A binder for this site on dihydroneopterin aldolase from Burkholderiaceae has to grip an exposed helix, where small and hydrophobic side chains lie between charged ones. The problem is to cover the nonpolar surface without stranding the charges. Every structure and binding outcome here is computed, and none is measured.

The target sequence is MNVTKGEPEIEWEVVIDRLRADTRIGIHDHERAPQPVVIDAVLRCRAHALPERIDDCLDYDAFCRLLRAHLERQTHTDLVERLAADLLVLAFERFSMLDDASLTVYKPHAVRAAESVGVRLHWRRADYAKATCDALSAFA

The starting minibinder is SEMQRLIERARAAALRDSPEFKEAMRQMKEVLSADPSDEIVQAFVDFQAEIKELFRRAGIWKDP

This is the structural model for those sequences.
């Protein structure tokens, strides 16, 4: 079994399609109340060998619960770009096996002529590290 | 390495010298922006976890 030896040799992506939540997002007065958002995510992970236990994998049920809990608890965010970054911070903080993540936040009702519009943010772990420097400085 | 020296500088300043801590953090961000190795990134992530715990014990950090 290769899991106990050597470099990571296997990659896979956990894919989340159309995770639904309500959250307070946007700069307009009518957006102070919760509105639907839809999340797509692709989470790249590595392992030494084929996984045999849930602990060897990113728990996608826990990931979805984490994101929905945050979206429904947070009091308000002005920018979809910032909300996407906040969600990626949570993902990298909670899931240490995560090398790389792409996350899209859609507002399905923002533009009448479009089925949905959204912002996509792609981070490597280095991007997560950079994003947290400012947060740590704010508490000093 | 440069990252390790910055970590030591920030650790020494944490909760004692806010301007010094902030400057060390600013320089760490510069290192992280210059195509850092995996080793450098991991060193910072380990340090971040340490400092967040320190701030939580001091009562100034709350999880989102």
């Amino acid at each position: 079994m290769n899991v106990t030896k050597g470099e990571p040799e296997i990659e896979w992506e956990v894919v989340i399609d159309r995770l639904r939540a309500d959250t307070r997002i946007g700069i307009h007065d009518h957006e102070r109340a919760p509105q639907p958002v839809v999340i797509d995510a692709v989470l790249r992970c590595r392992a030494h060998a084929l996984p045999e236990r849930i602990d060897d994998c990113l728990d996608y049920d826990a990931f979805c619960r984490l994101l929905r809990a945050h979206l429904e608890r947070q009091t308000h965010t002005d920018l979809v770009e910032r909300l996407a970054a906040d969600l990626l911070v949570l993902a990298f903080e909670r899931f240490s096996m995560l090398d790389d993540a792409s996350l899209t936040v859609y507002k399905p009702h923002a533009v009448r002529a479009a089925e949905s519009v959204g912002v996509r943010l792609h981070w490597r772990r280095a991007d997560y590290a950079k994003a947290t420097c400012d947060a740590l400085s704010a508490f000093a | 390495s440069e990252m390790q020296r910055l970590i030591e500088r920030a650790r020494a300043a944490a909760l004692r010298d806010s301007p010094e801590f902030k400057e060390a953090m600013r320089q760490m961000k510069e290192v992280l922006s210059a195509d850092p190795s995996d080793e450098i990134v991991q060193a910072f992530v380990d340090f971040q976890a340490e400092i967040k715990e320190l701030f939580r014990r001091a009562g100034i950090w709350k999880d989102p």

The binder meets the site mainly through its second and third helices. Residues numbered up to 64 are the binder's throughout, and higher numbers are the target's. The starting sequence is the first working design.

The first candidate, Gln48Asn, shortens a third-helix residue that hydrogen-bonds to Tyr128 and Thr132 and rests against Thr132 and Leu136. Predicted binding stays put. Asn48 keeps only the Leu136 contact, so those hydrogen bonds appear dispensable.

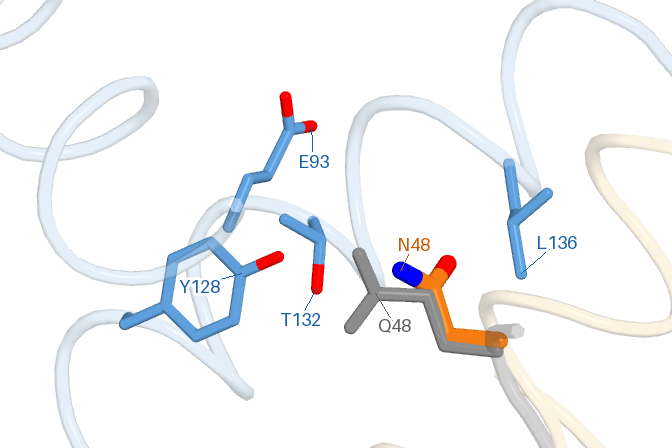
Gln48Asn, with the old side chain gray, the new one orange, and target residues Glu93, Tyr128, Thr132 and Leu136 blue. Only one of the repeated predictions is pictured each time, with dashes for its possible hydrogen bonds; some don't hold up in repeat predictions, and the text doesn't count them.

Lys29Pro+Leu32Val alters the second helix, where Lys29 touches Cys133 and forms a salt bridge with Asp134, and Leu32 covers Ala129 and Lys130. The pair is predicted to weaken binding severely, and no reliable complex emerges. Proline probably disrupts the helix besides removing the charge, though valine may share the blame.

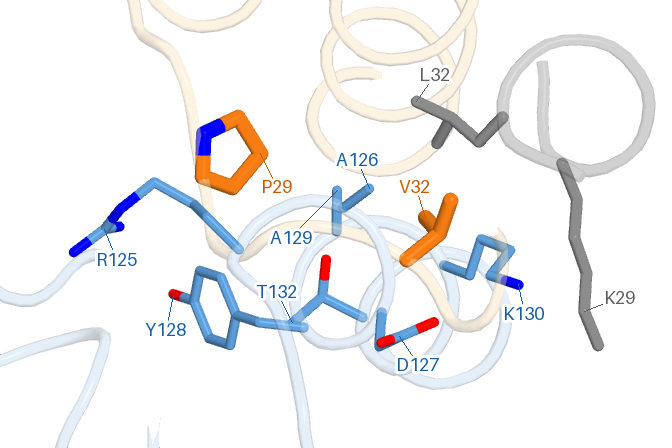
Lys29Pro+Leu32Val laid onto the earlier design's pose, near Ala126, Ala129 and Lys130.

Lys22Gly removes a second-helix side chain lying against Ser137 and Ala140. The substitution is neutral for modelled affinity. Glycine only grazes Ala140, suggesting that the lysine contributes little.

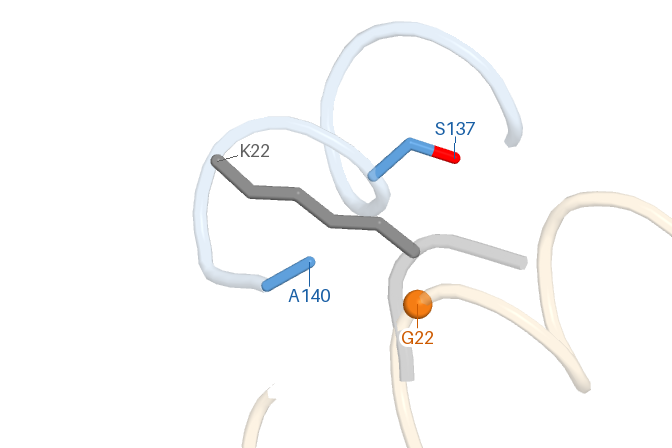
Lys22Gly beside Ser137 and Ala140.

Val45Ile enlarges a third-helix residue that scarcely reaches Arg125 and Ala129. Predicted binding goes up. Isoleucine settles against Arg125 and Tyr128, its extra carbon plausibly filling a gap, and it enters the working design.

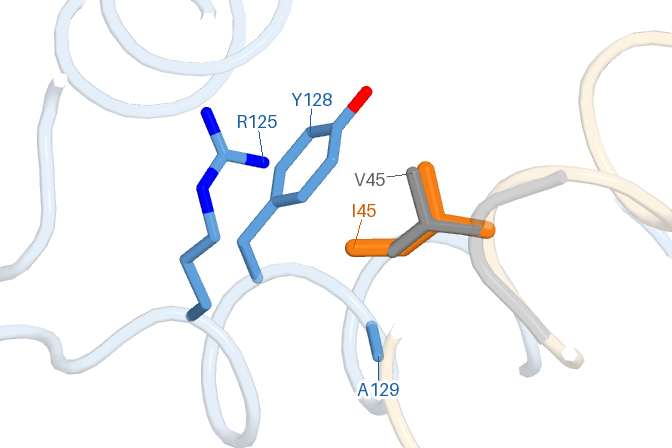
Val45Ile with Arg125, Tyr128 and Ala129.

In Lys22Ile+Gln48Asn, the outgoing lysine touches Ala140, while the glutamine hydrogen-bonds to Tyr128 and contacts Thr132 and Leu136. Together the substitutions are predicted to strengthen binding. Ile22 keeps Ala140 and Asn48 keeps Leu136, while Phe21 gains contact with Leu136 and Gln42 hydrogen-bonds to Arg125. The interface may be seating better, though neither substitution is isolated on this background. Both are carried forward.

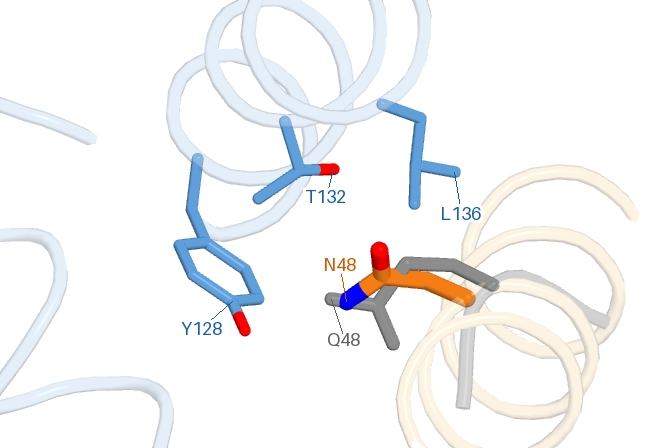
Gln48Asn with Tyr128, Thr132 and Leu136.

Val41Thr+Asn48Gln changes the third helix where Val41 meets Arg125 and Ala126 and Asn48 meets Leu136. The pair is neutral for computed affinity. Threonine keeps valine's partners, and glutamine hydrogen-bonds to Thr132 and the backbone of Ala129 and Cys133. Such bonds may only repay the cost of taking polar groups out of water.

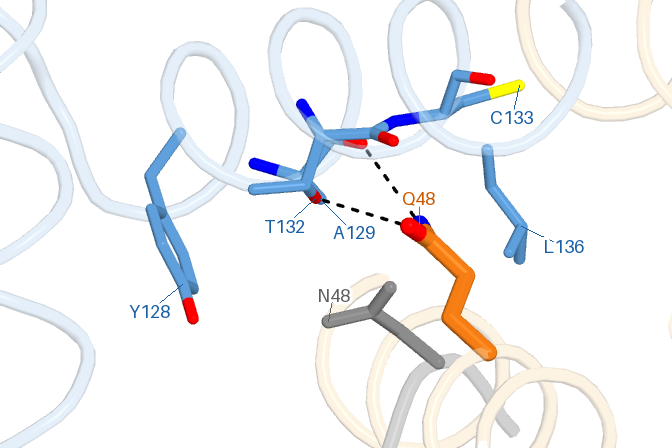
Asn48Gln among Tyr128, Ala129, Thr132, Cys133 and Leu136.

Ile45Val trims the side chain now resting on Tyr128. Predicted binding goes down. Valine still reaches Tyr128, but Gln42 loses its hydrogen bond to Arg125. As in the opposite substitution, the larger residue seems to support this end of the interface better.

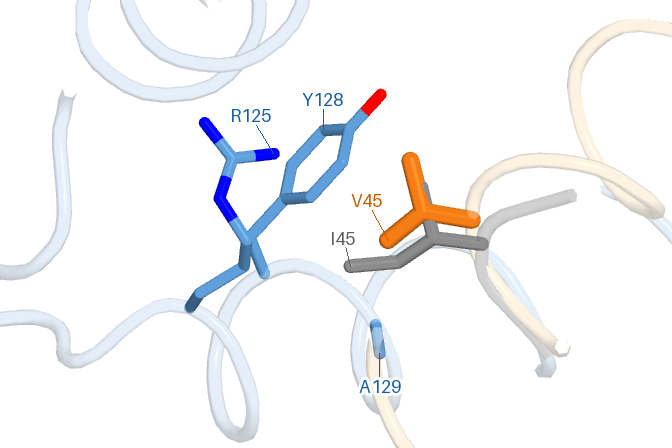
Ile45Val with Arg125, Tyr128 and Ala129.

Phe21Leu+Met25Ile replaces second-helix residues that both touch Leu136, with Phe21 also covering Ala140. Binding is predicted to be about unchanged. Leu21 keeps only Ala140, Ile25 contacts Cys133 and Leu136, and Phe47 meets Leu136 as Asn48 leaves it. The hydrophobic cover appears to be simply redistributed.

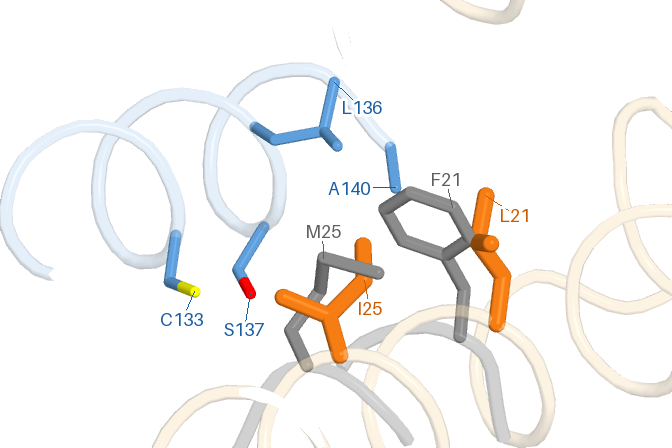
Phe21Leu+Met25Ile facing Cys133, Leu136, Ser137 and Ala140.

Met25Leu swaps the flexible side chain on Leu136 for a branched one. The substitution is neutral for expected affinity. Leucine reaches Cys133, Leu136 and Ser137, while Phe21 loses Leu136, perhaps an even trade.

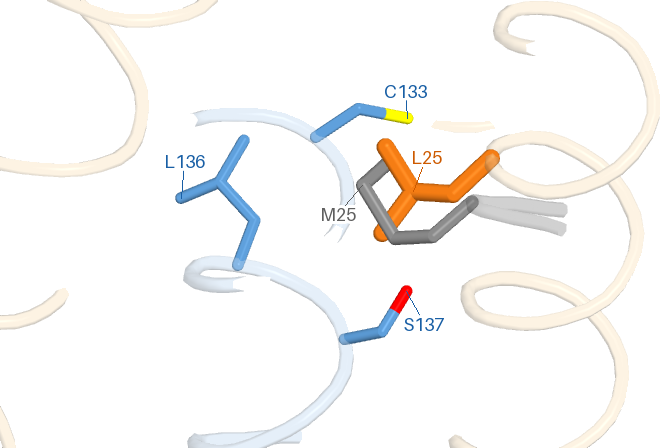
Met25Leu with Cys133, Leu136 and Ser137.

Lys62Tyr changes a loop residue that just brushes Phe139. Modelled binding holds steady. Tyrosine makes equally slight contact, so the position is probably too peripheral for a ring to help.

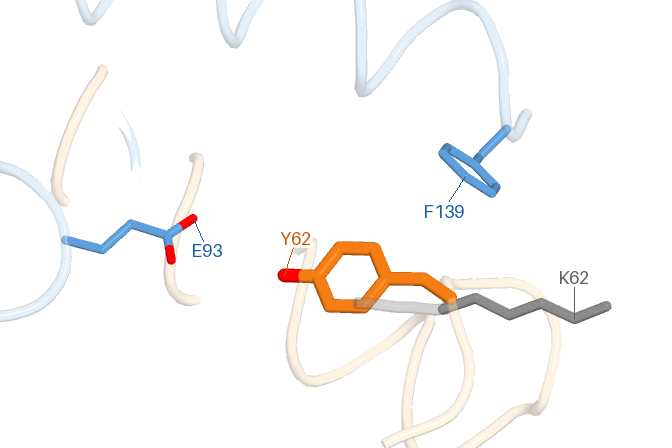
Lys62Tyr near Glu93 and Phe139.

Met25Leu+Asn48Trp replaces residues that meet Leu136 from different helices. The pair is predicted to weaken binding. Leu25 contacts Leu136 and Ser137, Trp48 contacts Thr132 and Leu136, and the loop residue Trp61 loses Leu136. Since Met25Leu alone is neutral, the new tryptophan is the likely cause, perhaps through crowding.

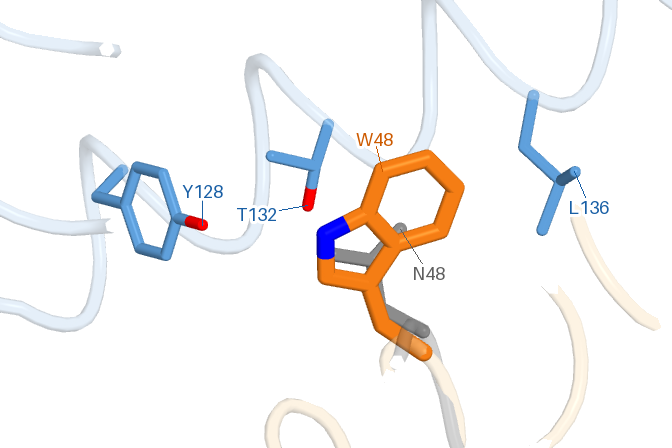
Asn48Trp with Tyr128, Thr132 and Leu136.

Phe21Asp puts a carboxylate in place of the ring covering Leu136 and Ala140. The substitution sharply reduces predicted affinity, and the binder cannot be placed with any certainty. Leucine is tolerated here alongside Met25Ile, so the trouble is probably the exchange of nonpolar cover for a charge.

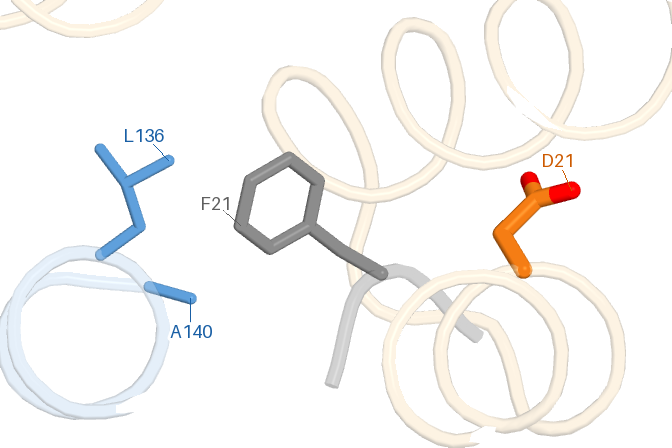
Phe21Asp laid onto the earlier design's pose, beside Leu136 and Ala140.

Ile51Phe enlarges a third-helix residue lying against Leu136. Computed binding goes down. Phenylalanine keeps that contact and Phe47 joins it, so the contacts do not explain the loss, although the ring may fit awkwardly.

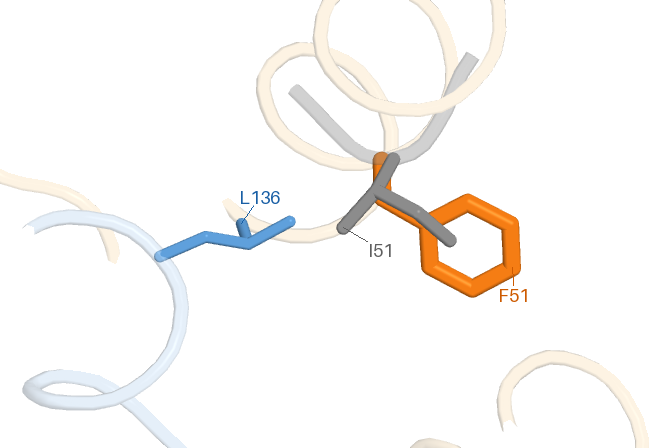
Ile51Phe beside Leu136.

Ser18Thr+Ser33Arg changes opposite ends of the second helix, where the serines skim Ala140 and Lys130 respectively. The combination is predicted to weaken binding. Thr18 and Phe55 now contact Ala140 while Ile22 loses it, and Arg33 hardly engages Lys130. Rearranged packing or repulsion between positive charges could be responsible.

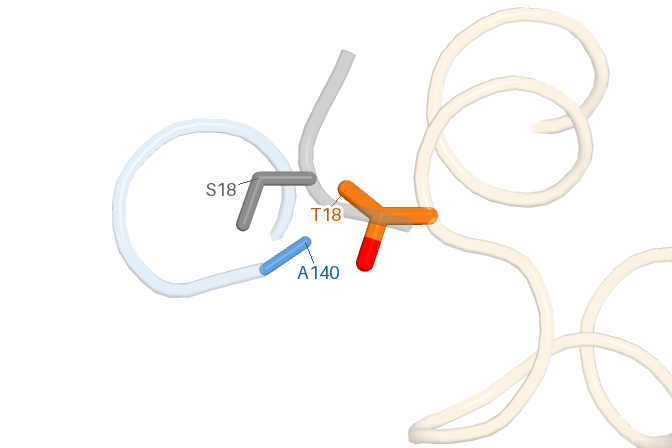
Ser18Thr beside Ala140.

Ser33Lys+Phe44Tyr alters that same serine near Lys130 and the third-helix ring covering Ala129 and Cys133. The pair reduces modelled affinity. Lys33 stays marginal, while Tyr44 keeps the ring's contacts and hydrogen-bonds to Thr132 and the Cys133 backbone. Asn48 also bonds to Thr132, and the Pro64 backbone to Arg73. Burying a hydroxyl or bringing like charges together may outweigh these additions.

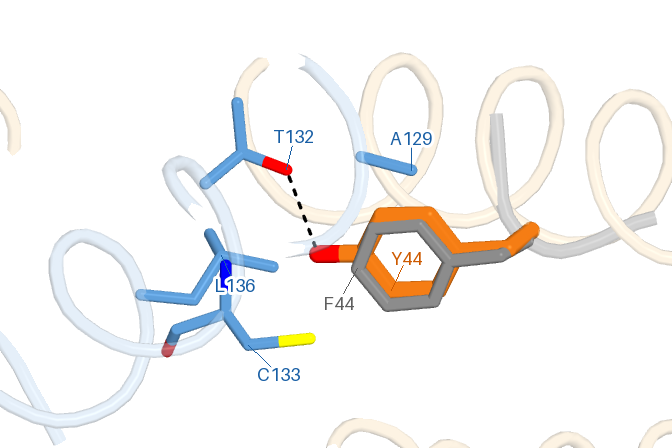
Phe44Tyr with Ala129, Thr132, Cys133 and Leu136.

Met25Phe introduces a ring where methionine touches Leu136. Predicted binding falls steeply. Phe25 contacts Leu136 and Ser137, but Phe21 and Asn48 both lose Leu136, even as Ile45 gains Ala129 and Asn48 bonds to Thr132. With leucine and isoleucine tolerated here, rigid bulk is the likely problem.

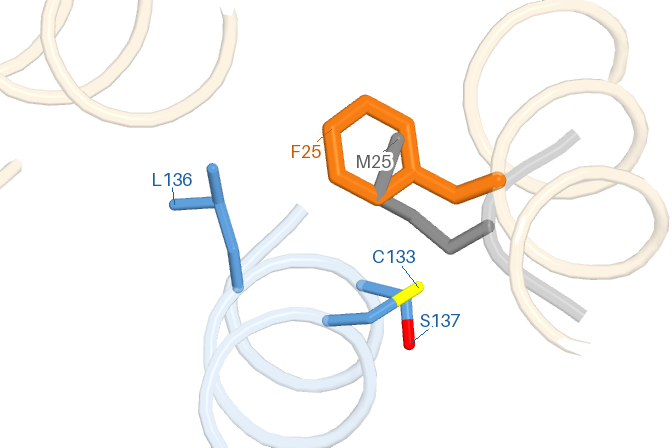
Met25Phe with Cys133, Leu136 and Ser137.

Phe44Val replaces the ring over Ala129 and Cys133 with a small branched side chain. It is predicted to strengthen binding greatly and joins the working design. Valine touches only Ala129, but Ser33 now hydrogen-bonds to Lys130, Asn48 bonds to the Ala129 backbone, and Phe55 reaches Ala140. Gains so widely spread suggest that the ring props the helices apart.

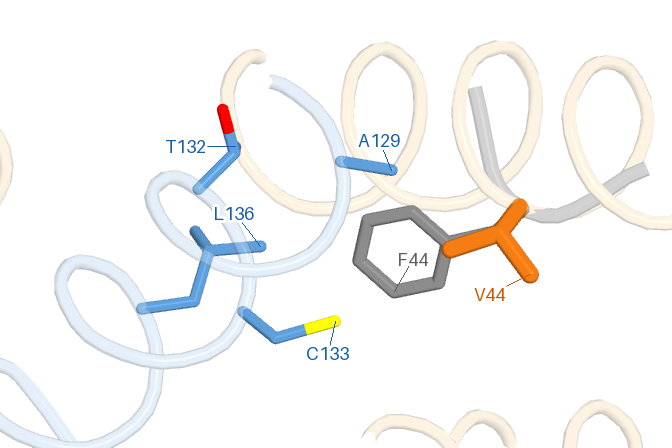
Phe44Val with Ala129, Thr132, Cys133 and Leu136.

Ser18Gln lengthens the residue at the edge of Ala140. The substitution is neutral for predicted affinity. Glutamine lies against Ala140 and hydrogen-bonds to its backbone, but contacts with a presumably mobile chain end may be worth little.

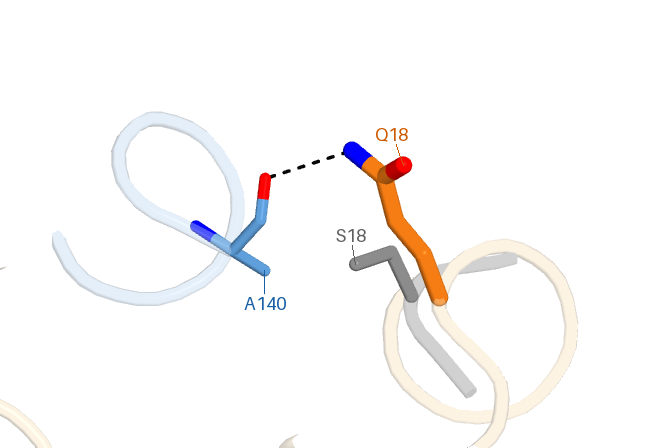
Ser18Gln beside Ala140.

The best design overall carries Lys22Ile+Phe44Val+Val45Ile+Gln48Asn. It ranks far above the start in predicted binding, and its interface is modelled with confidence.

Its sequence is SEMQRLIERARAAALRDSPEFIEAMRQMKEVLSADPSDEIVQAVIDFNAEIKELFRRAGIWKDP

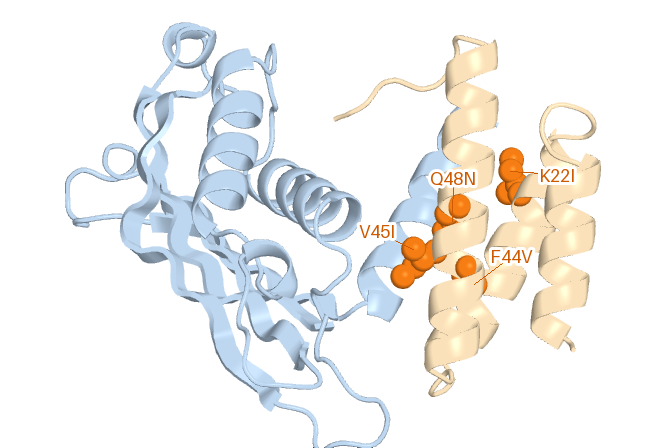
The whole final complex, with the target pale blue, the binder pale orange, and side chains that differ from the start as orange spheres.

The predictions favor a closely fitted hydrophobic face around the target's Leu136, supplied by Phe21, Met25, Ile51, Phe55 and Trp61, with the last two also covering Phe139. Position 21 does best nonpolar, position 25 with methionine or a similarly sized aliphatic residue, and position 51 with isoleucine over phenylalanine. Further along, they favor a small valine at 44 against Ala129 and isoleucine at 45 against Arg125 and Tyr128. Position 48 accepts asparagine or glutamine, and Ile22 is favored in company with Asn48.

Around this core, the best model pairs Lys29 with Asp134, Lys52 with Glu93, Ser33 with Lys130 and Gln42 with Arg125, though added hydrogen bonds do not reliably improve predicted binding. The predictions argue against aromatic bulk at 25, 44, 48 and 51 and a carboxylate at 21. Less firmly, because these appear only in pairs, they also disfavor proline at 29 and a positive charge at 33.